Designing a nanobody against a phage baseplate plug protein

A tyrosine on one of the target's strands meets all three binding loops of the starting nanobody: a methionine and a tryptophan rest against it, and a glutamate hydrogen-bonds to it. The target is a phage baseplate plug family protein from Serratia fonticola. All the structures and binding outcomes here are computed predictions, and none comes from an experiment.

Target sequence: MNIREIPLTPVNQQFTISLGEKVVNMRILWRDAAGWVLDLTDETGGMLAAGLPLVPGANLLGQFRHLGINGMLVIASDVVAEEYPTQNNLGISSHLYFVEV

Starting nanobody: QVQLVESGGGLVQPGGSLRLSCAASGSISSIMLVGWYRQAPGEQRESVASMWNSGLQVYADSVKGRFTISRDNAKNTVALQMNSLKPEDTAVYYCHARKYYRGEEYHYWGQGTQVTVSS

Predicted structure:
Amino acid sequence: MNIREIPLTPVNQQFTISLGEKVVNMRILWRDAAGWVLDLTDETGGMLAAGLPLVPGANLLGQFRHLGINGMLVIASDVVAEEYPTQNNLGISSHLYFVEV
Amino acid sequence: QVQLVESGGGLVQPGGSLRLSCAASGSISSIMLVGWYRQAPGEQRESVASMWNSGLQVYADSVKGRFTISRDNAKNTVALQMNSLKPEDTAVYYCHARKYYRGEEYHYWGQGTQVTVSS
């Protein structure tokens, strides 16, 4: 099992990343009441997963096993009082990890 | 900064059980990620179980259903209950923590405890 951080900043962002064997485009947007939201597209721009809220306590990809991504996306905070990602803490005290099982 | 001390390793027969314990300096509830790694002779060190401060637990496929990670905040410890042990579980087991300090992620390791599964 391998656990690596995906570095983020507290801004809307989009980048290409390898999640296990699969290369994806990751888009992270602030959606006001919904908070930070994650979209994944393939290398051709085809939608893989959309509207995944960045929340702690579960694998963000839990409903997307069919995508062929051999791993988990996990949000965690290094400050107990700041459990959820906010506009002020994303990539600072709130961190995204890829866990290969 | 964070000191980790393992205990509970030993020799056990196949199918047996062991409980490893890791005492941490400071509160383990404030550590983002704690867990257990193992290293067999001639192999790379691998994560076998993790406990996230959200309460999420993640296990390697090779130990799922046999190993259970738990946290005891009163004793400030992390434990690994290892059941149905197999010879391939023979390794040095390390307690591990990830914590941010001044904006940087740090990795902390215990000294390791030997687990030997043999007849």
């Amino acid at each position: 099992m391998n656990i690596r951080e995906i570095p983020l900043t507290p801004v809307n962002q989009q980048f290409t990343i390898s999640l296990g064997e699969k290369v994806v485009n990751m888009r992270i947007l602030w959606r006001d009441a919904a908070g930070w939201v994650l979209d994944l597209t393939d290398e051709t721009g085809g939608m893989l997963a959309a509207g995944l809220p960045l929340v702690p306590g579960a694998n963000l990809l839990g409903q997307f096993r069919h995508l062929g991504i051999n791993g988990m996306l996990v949000i965690a905070s290094d400050v107990v009082a700041e459990e959820y990602p906010t506009q002020n803490n994303l990539g600072i005290s709130s961190h995204l990890y890829f866990v290969e099982v | 900064q964070v000191q980790l001390v393992e205990s509970g390793g030993g020799l056990v027969q196949p199918g047996g059980s062991l409980r490893l314990s890791c005492a941490a300096s400071g509160s383990i509830s404030s550590i983002m990620l704690v867990g257990w790694y193992r290293q067999a002779p001639g192999e790379q060190r691998e994560s076998v179980a993790s406990m996230w401060n959200s309460g999420l637990q993640v296990y390697a496929d090779s130990v799922k259903g046999r190993f259970t990670i738990s946290r005891d905040n009163a004793k400030n410890t992390v434990a690994l209950q290892m059941n149905s042990l197999k010879p391939e579980d023979t390794a040095v087991y390390y307690c591990h923590a990830r914590k941010y300090y001044r904006g940087e992620e740090y990795h902390y390791w215990g000294q390791g405890t030997q687990v030997t599964v043999s007849s």

Residues are numbered sequentially along each chain, without an antibody numbering scheme. The tyrosine is the target's Y97. Its site includes the hydrophobic strand residues M1, I3, M72, V74, A76 and V99, along with the polar E5, S77, H95 and loop residue D78. Each design modifies the incumbent, meaning the best design so far, and is compared with it.

Design 1. Put simply, M32W is predicted to make the binder stick far less tightly. In CDR1, M32 lies against the target's A76, S77 and Y97. With tryptophan there, the binder cannot be placed reliably, perhaps because a rigid double ring does not fit where a flexible chain does. The starting design remains the incumbent.

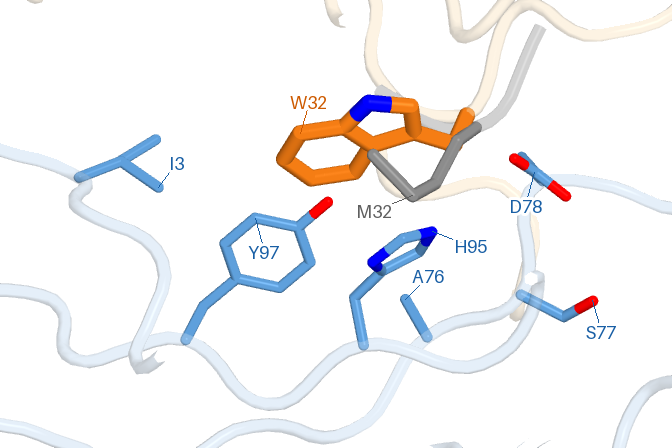
M32W is shown with the old side chain in gray, the new one in orange, and target residues including A76, S77 and Y97 in blue. Each close-up shows one of several predicted models, with close polar atoms joined by dashes; a bond that most other predictions lack is treated as absent in the text.

Design 2. For S54T with Y59F, the predicted call is much weaker binding. Both are in CDR2, where S54 only grazes the target's P56 and G57, and Y59 its M1 and V101. The pair adds a methyl group and removes a hydroxyl, and no dependable complex emerges. Such faint contacts do not explain the loss, and neither change can be blamed alone. Both are dropped.

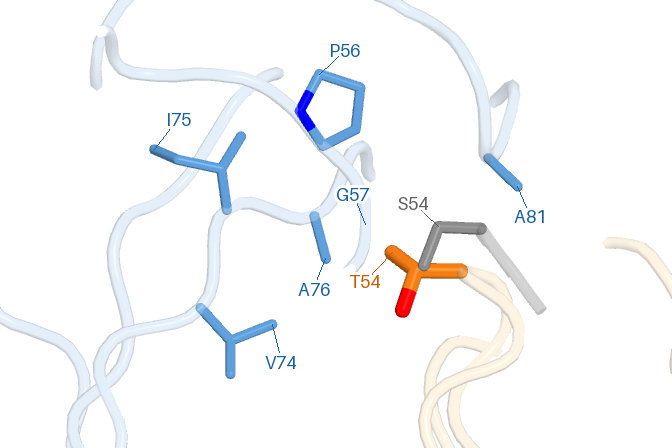
S54T is shown with target residues including P56, G57 and V74.

Design 3. Where M32I is made, predicted affinity climbs. Isoleucine keeps methionine's contacts with the target's A76 and Y97 and trades S77 for D78. Nearby, the binder's S30 now leans on the target's D78 and hydrogen-bonds to its backbone. A compact, branched hydrophobic side chain may seat CDR1 better on this patch. The incumbent now carries M32I.

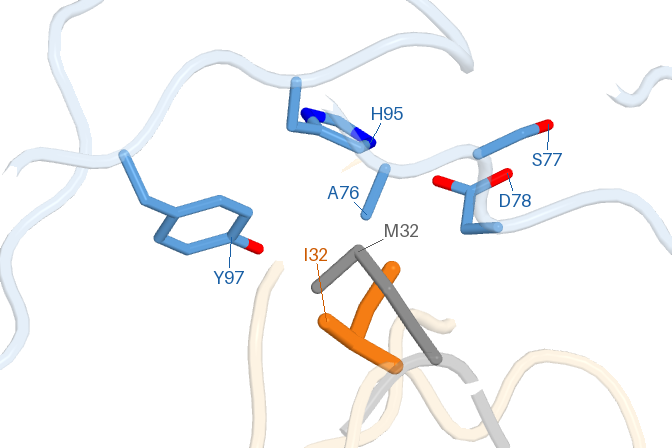
M32I appears with the target's A76, S77, D78, H95 and Y97.

Design 4. Our model suggests that Y100Q greatly hinders recognition of the target. In CDR3, Y100 hydrogen-bonds to the target's E5 and H95 and rests against D78 and H95. Glutamine retains only the D78 contact. CDR1 suffers too, as S30 lets go of the target's D78 and I32 of its A76. A flexible amide seems a poor substitute for a ring that both packs and hydrogen-bonds, and Y100 stays.

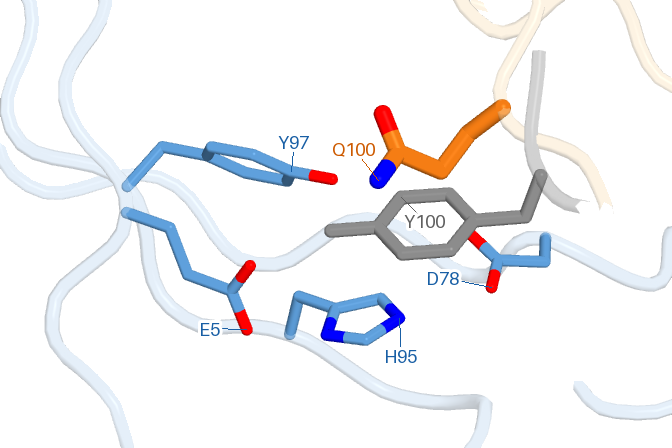
Y100Q appears with the target's E5, D78, H95 and Y97.

Design 5. In short, E105I gives a far looser predicted grip. This CDR3 glutamate sits near the target's E5, so removing its negative charge might look helpful. But it also hydrogen-bonds to the target's Y97, which an isoleucine side chain cannot do, and the variant finds no convincing placement. That bond may outweigh the repulsion. The incumbent is unchanged.

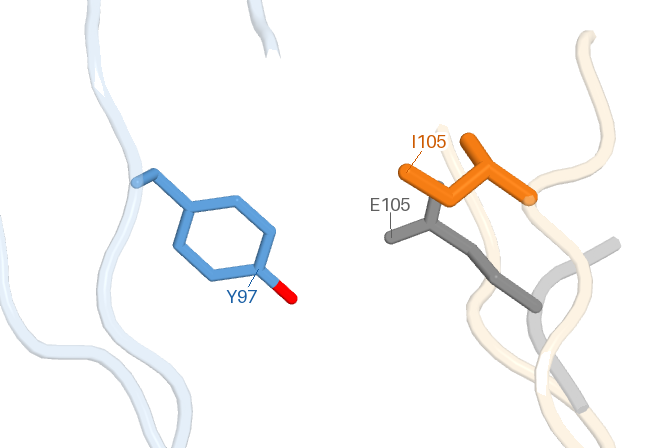
E105I is drawn beside the target's Y97.

Design 6. Next is I32P, and the prediction is sharply reduced binding. I32 nestles against the target's A76, D78 and Y97, whereas the proline version has no clear binding arrangement. Proline restricts the backbone and lacks an amide hydrogen, so it may distort CDR1 as well as fill the space poorly. I32 stays.

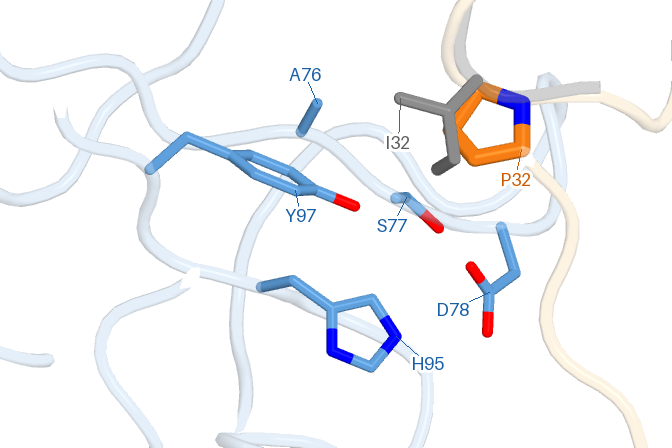
I32P is shown with target residues including A76, D78 and Y97.

Design 7. With E105T, computed affinity falls steeply. Threonine removes the like-charge pairing with the target's E5 and can form hydrogen bonds, yet the modelled complex is again uncertain. It may be too short to reach the target's Y97 as glutamate does, or the branching it shares with isoleucine may disturb CDR3. E105 is retained.

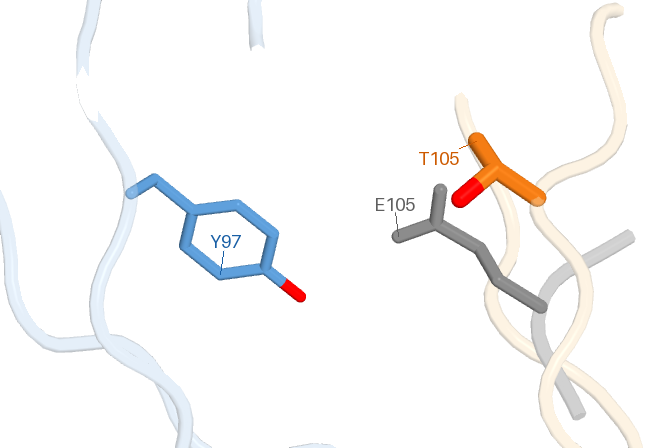
E105T is drawn beside the target's Y97.

Design 8. The model suggests that L56I severely impairs recognition. In CDR2, L56 touches the target's loop residues G57 and A58 and its strand residue V74. Isoleucine is just as large and similarly greasy, but it leaves the binder without a trustworthy position. It branches closer to the backbone, so shape is the likely problem. The incumbent keeps leucine.

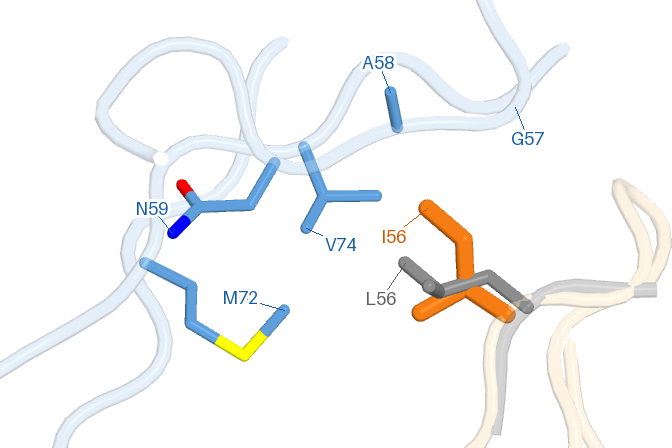
L56I appears with the target's G57, A58, N59, M72 and V74.

Design 9. Simply put, L33Y is expected to make the binder hold on much less tightly. Either residue at this CDR1 position touches the target's I3, but with tyrosine the binder's W52 loses contact with the target's V99. The larger ring may disturb neighbouring packing, although that hardly accounts for so large a drop. L33 stays.

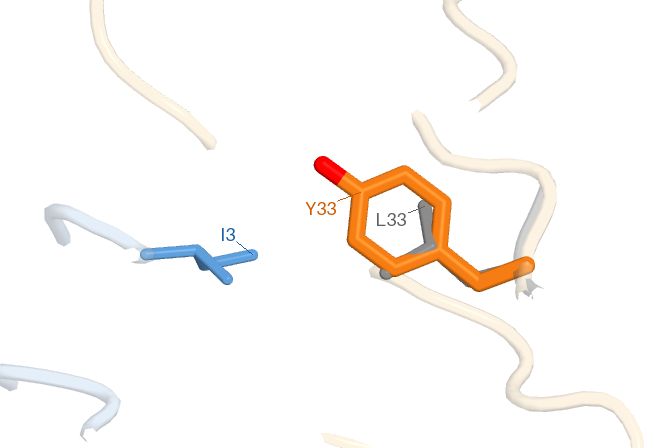
L33Y is drawn beside the target's I3.

Design 10. For S30G, the predicted call is essentially unchanged binding. S30 in CDR1 rests on the target's D78 and hydrogen-bonds to its backbone, while glycine only brushes that residue. The serine contacts that arrived with M32I therefore look dispensable. With no clear gain, the incumbent keeps S30.

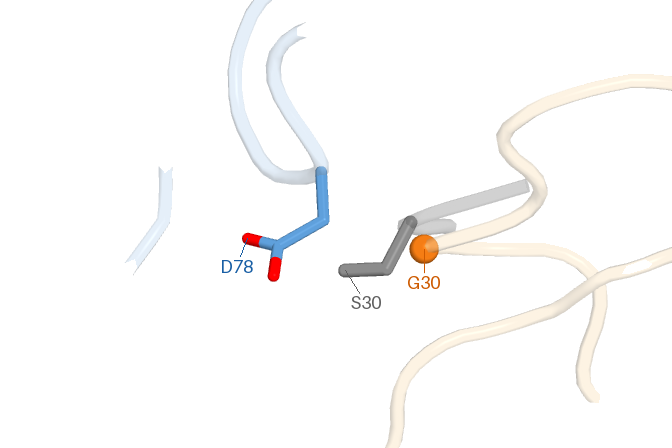
S30G is drawn beside the target's D78.

Design 11. Once V58A is made, modelled affinity rises. The binder's V58, in CDR2, touches the target's M1 and M72, and alanine keeps only M1. However, the binder's L56 picks up the target's M72, and I32 adds the target's S77 and H95, while S30 stops resting against the target's D78. A smaller side chain may let the wider interface settle more closely. V58A joins M32I in the incumbent.

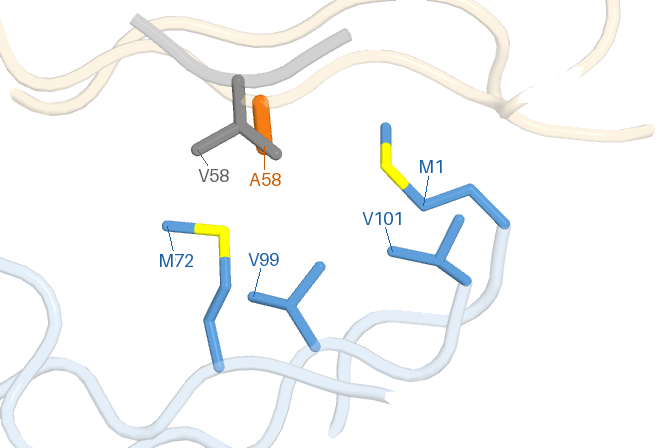
V58A appears with the target's M1, M72, V99 and V101.

Design 12. Our model indicates that Y100H has little effect on recognition. In this incumbent, Y100 hydrogen-bonds to the target's E5, H95 and Y97. Histidine bonds to its E5 and D78, and preserves the packing against its D78 and H95. Set beside the glutamine result, this suggests that a polar aromatic ring matters more than the exact set of bonds. Y100 is kept.

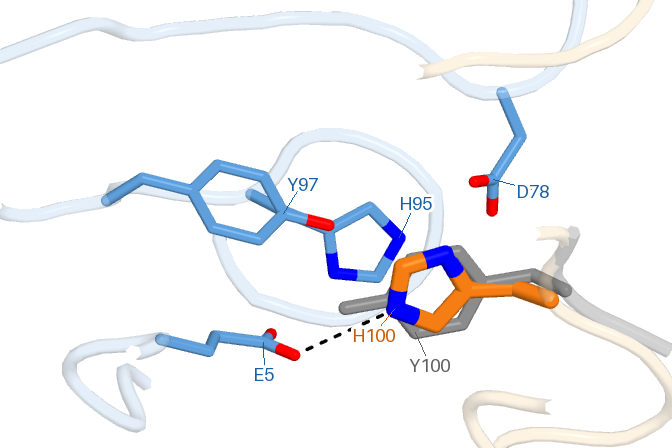
Y100H appears with the target's E5, D78, H95 and Y97.

Design 13. Put simply, W52F and Q57T together are predicted to make the binder stick more tightly. Both lie in CDR2. Phenylalanine keeps tryptophan's contacts with the target's V74 and Y97, gives up I3 and A76, and gains V99. Binder residue 57 only skims the target's M72 before and after, and the framework's S47 loses a backbone-to-backbone hydrogen bond with the target's M1. The smaller ring may suit these hydrophobic strands, but the credit cannot be divided. Both changes enter the incumbent.

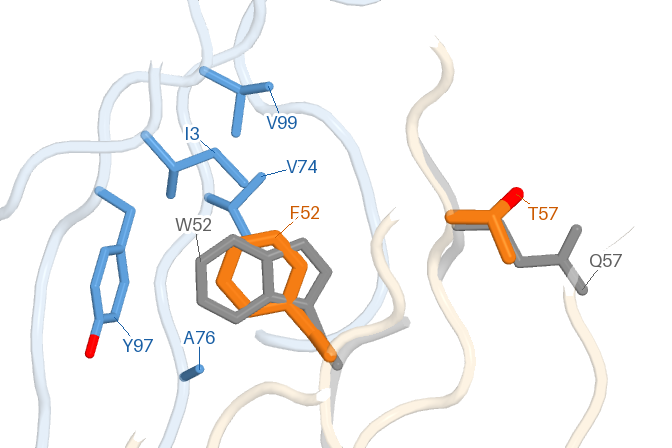
W52F and Q57T are shown with the target's I3, V74, A76, Y97 and V99.

Design 14. Next is A58Y, for which the prediction is greatly reduced binding. The binder's A58 sits against the target's M1, and with tyrosine no reliable complex is found. Since alanine also outperforms valine here, a plausible reading is that there is little room beside the target's N-terminus. Alanine stays.

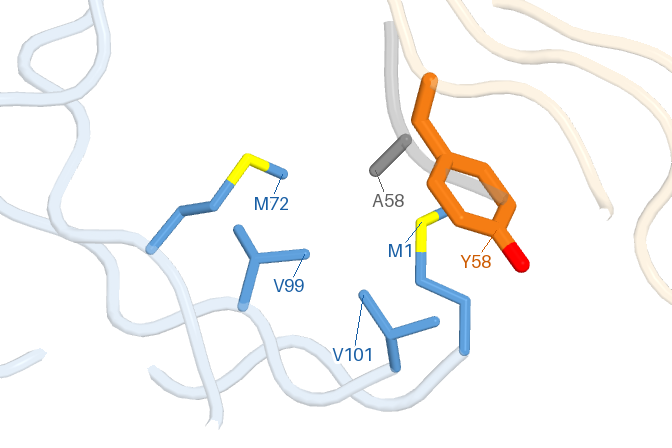
The binder's A58Y appears with the target's M1, M72, V99 and V101.

Design 15. Where F52I is made, expected affinity plunges. The binder's F52 spans the target's V74, Y97 and V99, but the isoleucine variant has no well-defined way of docking. Hydrophobicity alone appears insufficient, and the broad, flat face shared by phenylalanine and tryptophan may be what this surface needs. The incumbent keeps F52.

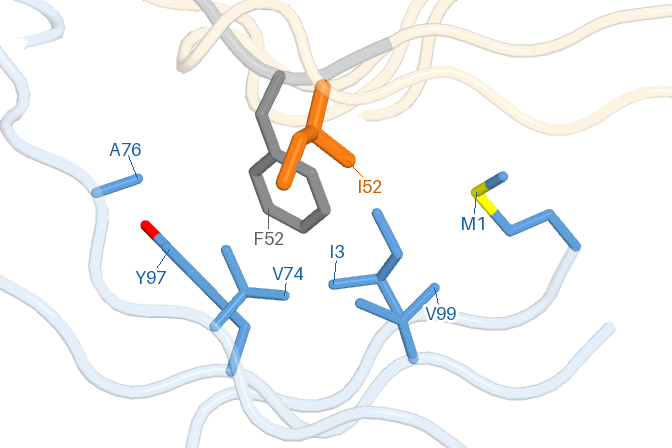
F52I is shown with target residues including V74, Y97 and V99.

Design 16. The model suggests that F52D with N53V strongly hinders recognition. Aspartate puts a charge where F52 meets the target's V74, Y97 and V99. The binder's N53 touches the target's A81 and hydrogen-bonds to the backbone of its S77, and valine has no polar side chain to offer. The variant cannot be positioned with confidence, and either change could be responsible. Neither is kept.

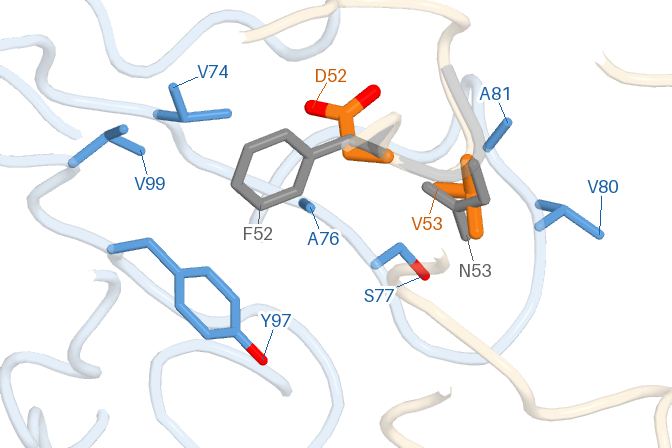
F52D and N53V are laid onto the earlier design's pose, with target residues including V74, S77, A81 and Y97.

Design 17. In short, S50L leaves the predicted grip about as it was. S50 in CDR2 scarcely reaches the target's M1 and I3, while leucine presses against both and against V99. Meanwhile, the binder's L33 loses the target's I3, and the binder's A58 shifts from the target's M1 to M72. The new packing seems to displace existing contacts, leaving no net benefit. S50 stays.

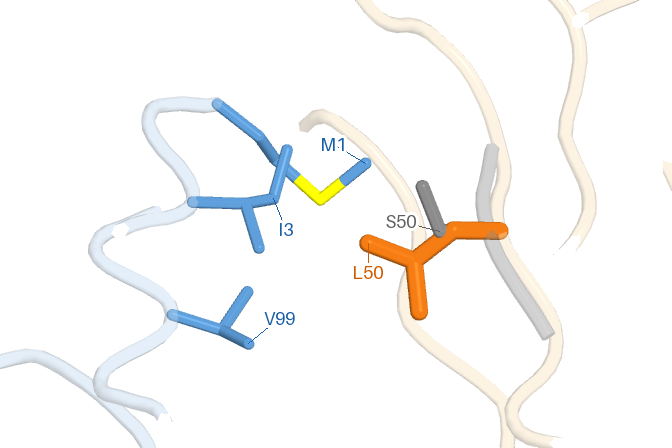
S50L appears with the target's M1, I3 and V99.

Design 18. For Y101V, the predicted call is no real difference in binding. Neither tyrosine nor valine at this CDR3 position makes a consistent contact with the target, which probably explains why losing the ring matters so little. The incumbent is unchanged.

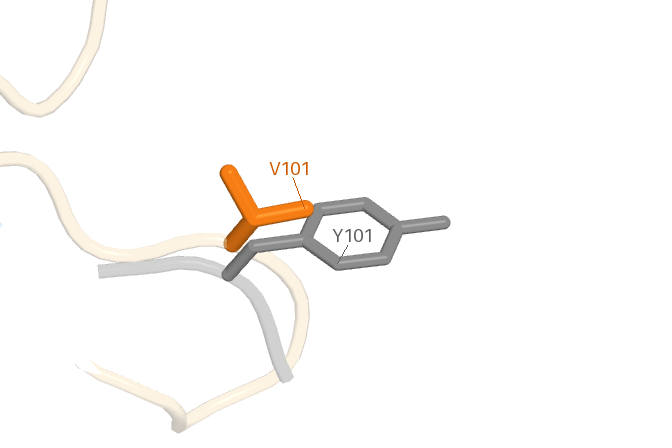
Y101V is shown with no target residue close enough to draw.

The best design overall is design 13, which carries M32I, W52F, Q57T and V58A. It is predicted to bind far better than the starting nanobody, and its interface is modelled with confidence.

Final nanobody: QVQLVESGGGLVQPGGSLRLSCAASGSISSIILVGWYRQAPGEQRESVASMFNSGLTAYADSVKGRFTISRDNAKNTVALQMNSLKPEDTAVYYCHARKYYRGEEYHYWGQGTQVTVSS

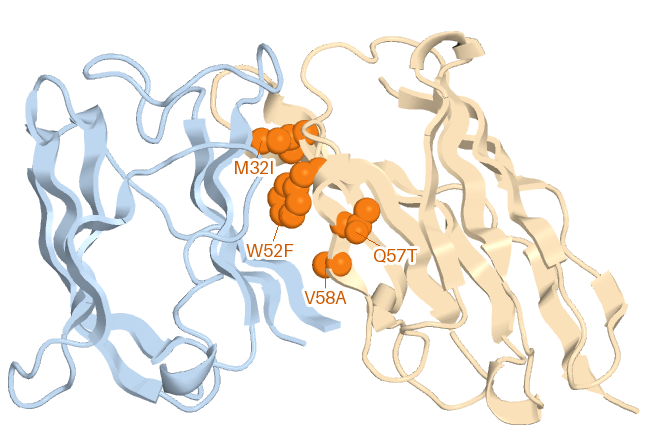
The whole final complex shows the target in pale blue and the binder in pale orange, with side chains that differ from the start as orange spheres.

What does this target want from a binder? The predictions favor surrounding its Y97 with all three loops. In CDR1, they favor isoleucine at 32, against the target's A76 to D78, H95 and Y97, and leucine at 33, against its I3. In CDR2, they favor an aromatic ring at 52 over the target's V74, Y97 and V99, with the best result coming from phenylalanine paired with threonine at 57. Leucine suits binder position 56, and a small alanine suits 58. The binder's N53 bonds to the target's backbone, though it is never changed alone. In CDR3, the predictions favor tyrosine or histidine at 100, facing the target's E5, D78 and H95, and glutamate at 105, despite the nearby like charge.

The changes to avoid, according to these predictions, are bulky rings at binder positions 32, 33 and 58, proline at 32, isoleucine at 56, isoleucine or threonine at 105, and loss of the ring at 52 or 100. The mild-looking pair S54T and Y59F is also costly. Binder positions 30, 50 and 101 each tolerate the one substitution tried, but with no predicted gain.